The target is the putative regulatory protein SAMN05421659_106152 from Eubacteriales.

Target sequence, possibly one domain of the protein: MTQLINIGFGNIVNSDKIVAIIAPDSAPAKRLVQNSKETGNVVDATQGRRTRAVIITDSAHVILSALLPETISGRYKGEDNE

Starting binder sequence: SMSLREFIHKMLDILEETTDIEEAKRLKDELLRIAKEMAEKEENRAAAMMLFDDAEDVANSQLEDLIEKNAQ

This is the structural model for those sequences.
Amino acid sequence: MTQLINIGFGNIVNSDKIVAIIAPDSAPAKRLVQNSKETGNVVDATQGRRTRAVIITDSAHVILSALLPETISGRYKGEDNE
Amino acid sequence: SMSLREFIHKMLDILEETTDIEEAKRLKDELLRIAKEMAEKEENRAAAMMLFDDAEDVANSQLEDLIEKNAQ
Repeated sequence: MTQLINIGFGNIVNSDKIVAIIAPDSAPAKRLVQNSKETGNVVDATQGRRTRAVIITDSAHVILSALLPETISGRYKGEDNE
Repeated sequence: SMSLREFIHKMLDILEETTDIEEAKRLKDELLRIAKEMAEKEENRAAAMMLFDDAEDVANSQLEDLIEKNAQ
């Protein structure tokens, strides 16, 4: 079932297109982001705040969010609707 | 006549510059209260409250970063 998820500051993603949500701090995550920048495949959704989540899509695009991975995942399927 | 989005960015800047944990906690609570009141008055209240929720997550994350930094 398709769900649209707010990943911060009015940026919305189709949940069916998310492969993984990872923390930005590891060397593999940093390398992925840098490679995606070099190929023009980064979507920066942070509004100038520190990146706290790297969203890997089922395409070549990587999306940067200032929200924590657990905040984004909590919006998925409505598990934390309170 | 500052917009909700402008206020939120100013708030997050202030909190990022604050280095005293107890002052940061007090400022976070006070500034988020003001942002919430602004959001509740917006014509598109649902969109404004989502923006407020996003700001709260980032503000809490900035405070946790400060706490973790000082514990090392």

All structures and binding outcomes here are predictions from computed models, not measurements.

The first variant carries the binder edits L12A and D65I. L12, in helix 1, rests against target R49, while D65, in helix 3, forms salt bridges with target R50 and R52. Predicted binding is far weaker, and the starting sequence remains the working design. The variant cannot be placed reliably on the target, plausibly because alanine offers less packing surface and isoleucine has no charge to pair with arginine.

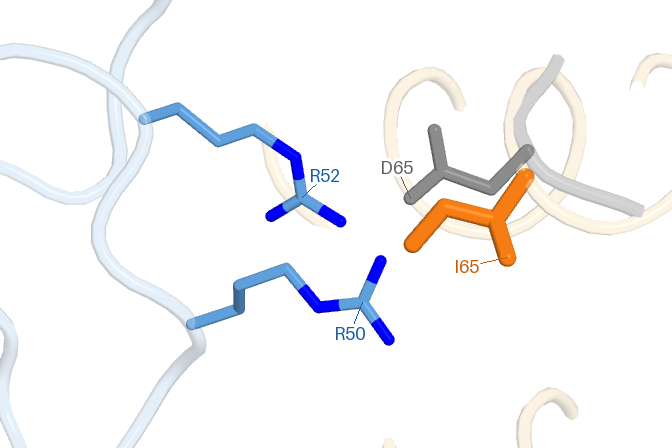
D65I overlaid on the earlier design's pose, with the old side chain gray, the new one orange and target R50 and R52 blue. Throughout, dashed lines are the polar contacts of just the one model drawn; the text goes by what most predictions agree on, which may be fewer bonds.

Next come R5I and D57E. Binder R5, in helix 1, hydrogen-bonds to target Q47; D57, in helix 3, lies against target L67 and T71 and hydrogen-bonds to T71 and the L68 backbone. The modelled interface improves, making this the working design. I5 only grazes target F9 and Q47, and E57 keeps just the T71 contacts. These sparser contacts do not explain the gain, though removing a positive charge near an arginine-rich surface may help.

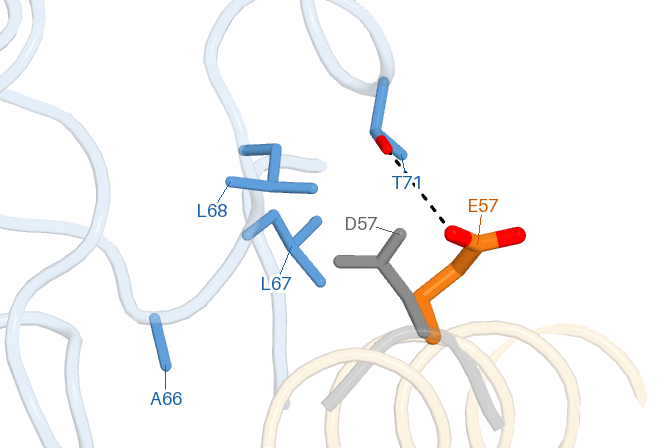
D57E beside target A66, L67, L68 and T71.

D13S and D54G replace two binder aspartates. D13, in helix 1, pairs with target R49. D54, in helix 3, sits against target G8, hydrogen-bonds to N6 and the F9 backbone, and pairs with R75. The modelled interface deteriorates sharply, and both edits are dropped. No dependable binding arrangement emerges, perhaps because both charges vanish and glycine tends to loosen helices.

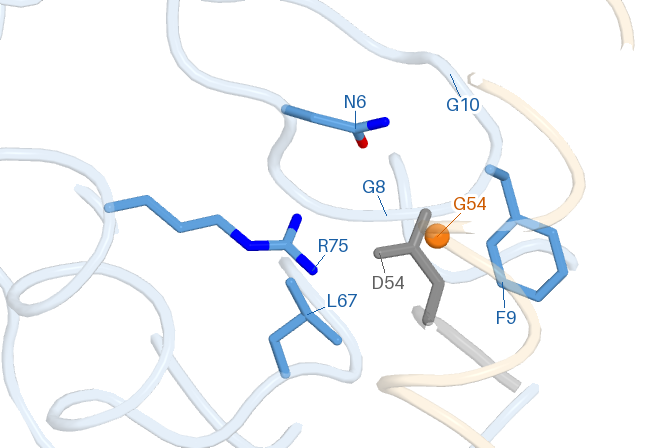
D54G among target N6, G8, F9 and R75.

D13E lengthens the binder acid paired with target R49, and L51F enlarges the helix 3 leucine resting on target F9. Predicted binding is much weaker, so the working design stands. F51 still meets F9, but E13 hardly reaches R49. That arginine now pairs with binder E16 and loses its hydrogen bonds to binder H9, suggesting that geometry matters here as well as charge.

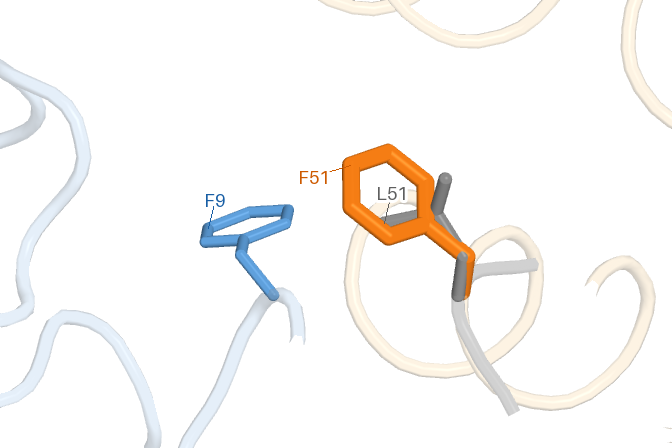
L51F next to target F9.

With L12F and D54P, the binder changes a leucine touching target R49 and the aspartate linking target N6, F9 and R75. The result is a large deterioration of the modelled interface, and neither edit stays. The variant's placement is uncertain. Proline probably disrupts helix 3 as well as removing the carboxylate, and phenylalanine may crowd R49.

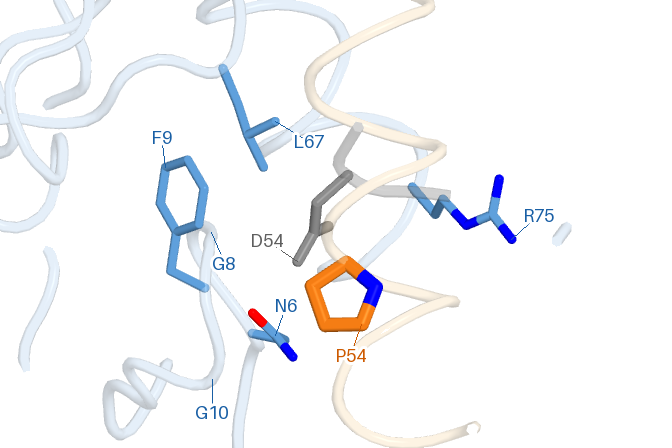
D54P with target N6, G8, F9 and R75.

D13N alters the binder's salt bridge to target R49, while L51A trims its contact with target F9. Predicted binding weakens greatly, leaving the working design unchanged. The model is too uncertain to supply new contacts, but a neutral amide and a smaller hydrophobic group would be expected to cost both attraction and packing.

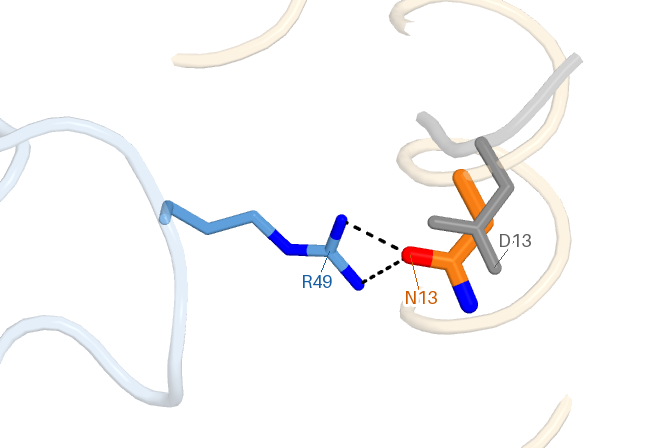
D13N facing target R49.

M50Y and D53W put aromatic rings on binder helix 3, where M50 leans on target N6 and D53 has no consistent partner. The modelled interface deteriorates severely, and the variant is set aside. With no trustworthy complex to inspect, crowding by the rigid rings is only a possible explanation.

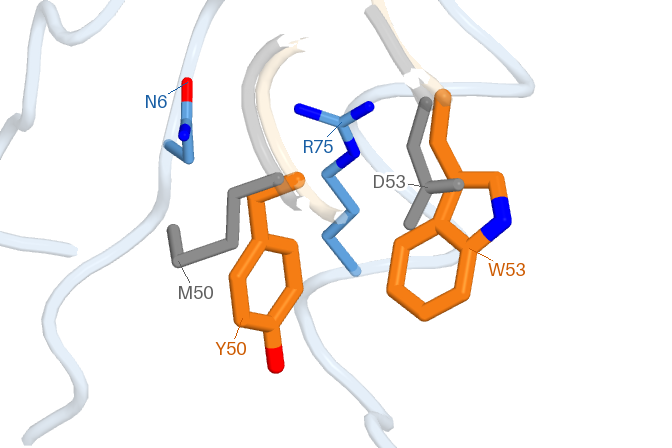
M50Y and D53W near target N6 and R75.

Further along that helix are E57F and Q62L. E57 touches and hydrogen-bonds to target T71, and Q62 brushes target R49 and R52. Predicted binding is weaker, so neither is kept. F57 lies against T71 without the hydrogen bond, L62 skims R52, and binder E16 gains a salt bridge to R49. Large nonpolar groups may be a poor match for these polar neighbours.

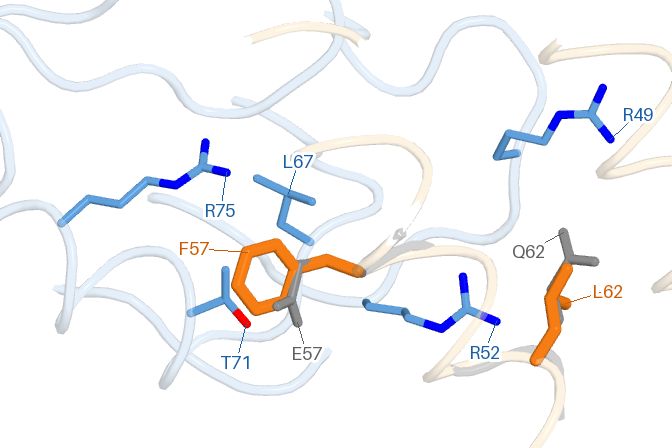
E57F and Q62L with target R49, R52 and T71.

The following variant combines L51Q, at the binder leucine against target F9, with D65T, at the aspartate bridging target R50 and R52. Its predicted binding is far weaker, and it is discarded. The model settles on no reliable placement. Glutamine is probably a poorer partner for an aromatic ring, and threonine cannot form salt bridges.

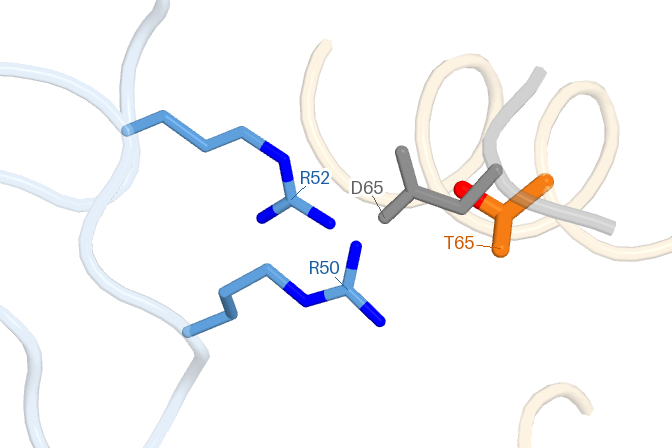
D65T beside target R50 and R52.

D13N returns, now with M50L; the old binder residues pair with target R49 and rest on target N6, respectively. The modelled interface deteriorates, and the working design holds. N13 hydrogen-bonds to R49, binder E16 forms a salt bridge with it, and L50 scarcely meets N6. Since the loss was larger when D13N accompanied L51A, the comparison suggests that L51 provides useful packing.

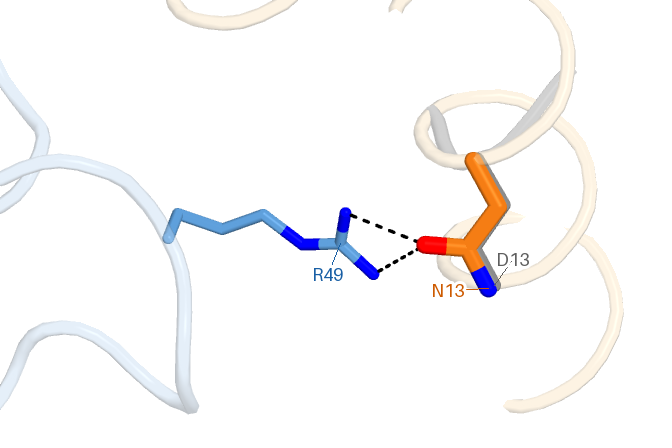
D13N alongside target R49.

D13Q and Q62F replace the binder acid paired with target R49 and the glutamine lightly touching target R49 and R52. Predicted binding falls steeply, and both are rejected. New contacts cannot be assigned with confidence. The lost charge is a likely contributor, although the added ring may also fit poorly.

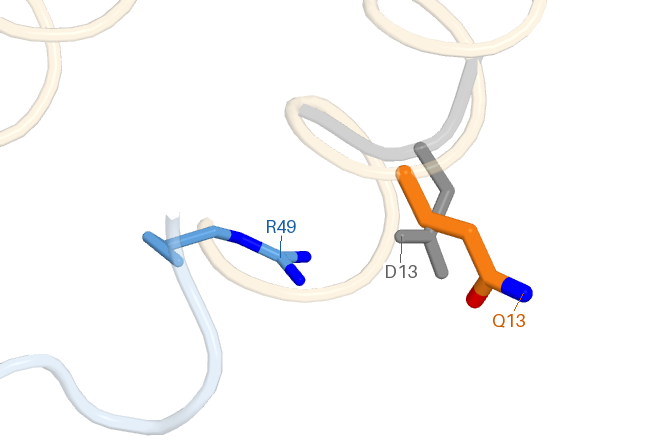
D13Q near target R49.

E57N shortens the binder residue hydrogen-bonded to target T71, and Q62D puts an acid where glutamine grazes target R49 and R52. Predicted binding is stronger, and both edits enter the working design. N57 retains the T71 contacts, while D62 forms a salt bridge with R52. Binder E16 and D53 also pair with target R49 and R75, respectively, though binder D54 loses its bond to target N6. Better charge complementarity is the likely benefit.

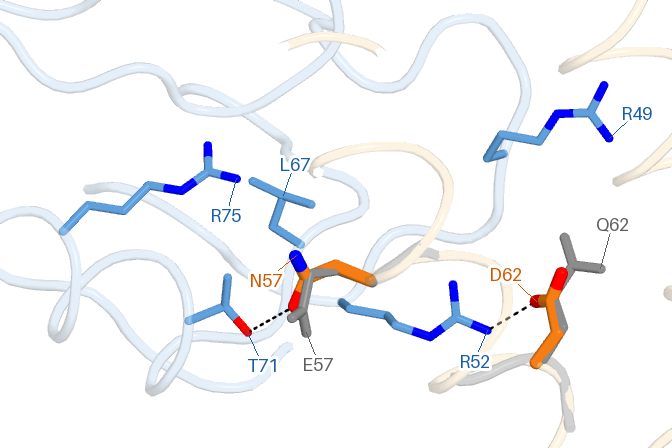
E57N and Q62D with target R49, R52, T71 and R75.

V58E and S61D add acids to binder helix 3, where V58 nestles against target A66 and S61 against target R52. The modelled interface deteriorates greatly, so the edits are dropped. No credible bound arrangement is found. These close-packed positions may lack room for charged groups, which are costly to strip of water even near arginines.

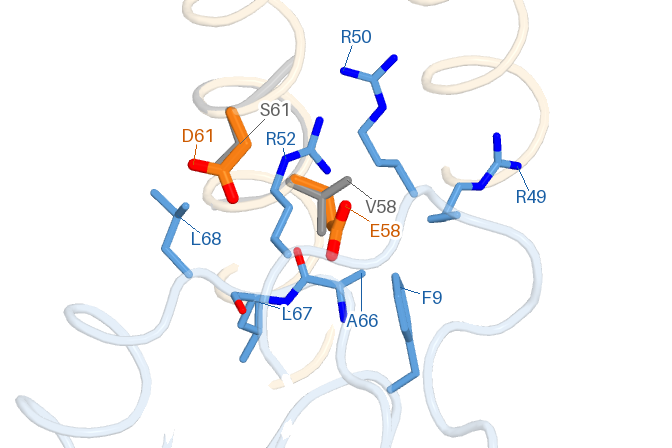
V58E and S61D overlaid on the earlier design's pose, near target F9, R52 and A66.

Now consider L31D and N57A. Binder L31, in helix 2, makes no lasting target contact, whereas N57 touches and hydrogen-bonds to target T71. The modelled interface improves, and the working design takes both edits. D31 has no regular partner either, and A57 only brushes target L67 and T71. Binder D54 regains its hydrogen bond to target N6, while binder D53 lets go of target R75. The contacts do not clearly explain the gain, but the T71 hydrogen bond appears dispensable.

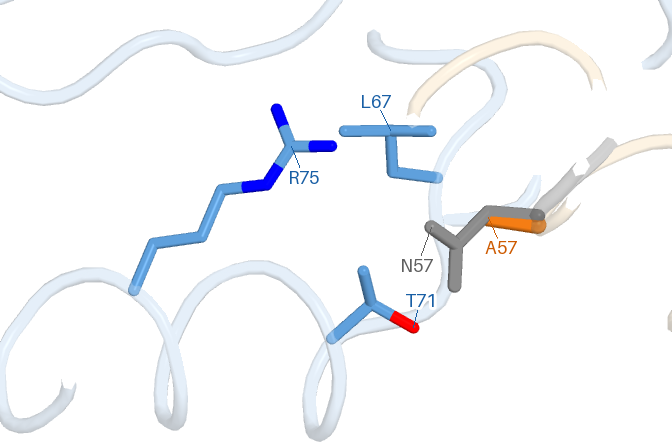
N57A beside target L67, T71 and R75.

D13K reverses the binder charge paired with target R49, and D65A removes the one paired with target R50 and R52. Predicted binding becomes much weaker, and neither edit is carried forward. The complex is poorly defined, as might be expected if lysine repels R49 while alanine gives up salt bridges.

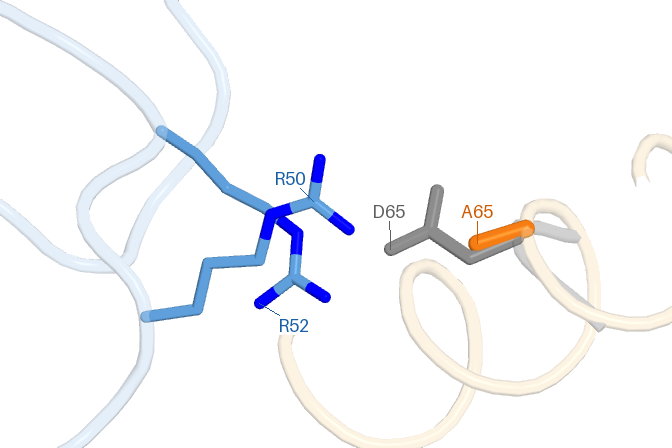
D65A overlaid on the earlier design's pose, with target R50 and R52.

E16N and D54N swap binder acids for amides. E16, in helix 1, pairs with target R49, and D54 engages target N6, G8, F9 and R75. A large deterioration of the modelled interface leaves the working design in place. The variant has no dependable position on the target. Asparagine nearly matches aspartate in shape, so charge may be what counts at 54, though E16N could also account for the loss.

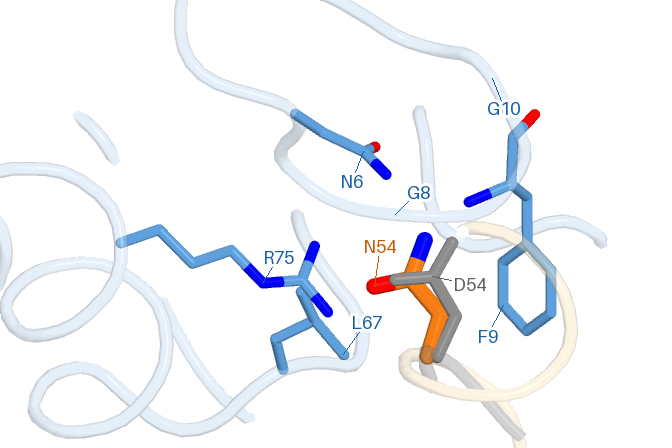
D54N overlaid on the earlier design's pose, among target N6, G8, F9 and R75.

I5E changes a binder residue that skims target F9 and Q47, while D62Q restores glutamine in place of the acid paired with target R52. Predicted binding is far weaker, and the variant is not adopted. E5 finds no stable partner, Q62 only grazes target R49 and R52, and binder E16 loses its bridge to R49. The missing salt bridges are a plausible cause, although I5E may contribute.

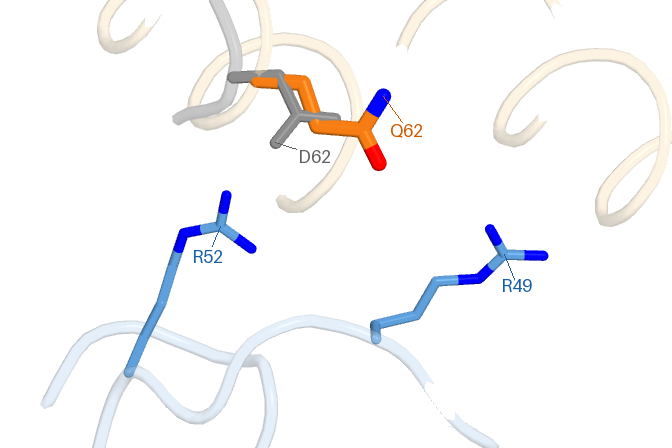
D62Q next to target R49 and R52.

The best design overall carries R5I, L31D, D57A and Q62D relative to the start. Its interface is modelled with confidence, and its predicted binding is far stronger than the starting binder's.

Final binder sequence: SMSLIEFIHKMLDILEETTDIEEAKRLKDEDLRIAKEMAEKEENRAAAMMLFDDAEAVANSDLEDLIEKNAQ

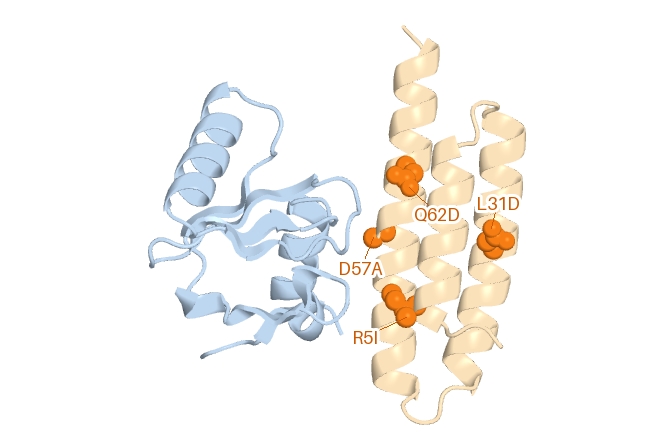
The whole final complex, with the target pale blue, the binder pale orange and side chains that differ from the start as orange spheres.

Because the edits come in pairs, preferences at single positions remain inferences. Above all, the predictions favor well-placed acids facing the target's arginines: binder D13 and E16 at R49, D62 at R52, and D65 at R50 and R52. They also favor aspartate at binder position 54, where it pairs with target R75 and hydrogen-bonds to N6 and the F9 backbone. Binder H9 adds hydrogen bonds to target Q47 and R49, though it is never varied.

Around these polar contacts, the predictions favor moderately sized nonpolar side chains: binder L12 against target R49, M50 against N6, L51 against F9, and V58 against F9 and A66. A small serine fits at binder position 61 beside target R52, and alanine suffices at 57. The models argue against neutralizing or reversing the key acids, adding charge at 58 and 61, shrinking L51 or making it polar, putting glycine or proline at 54, and adding bulky aromatic rings to the binding face.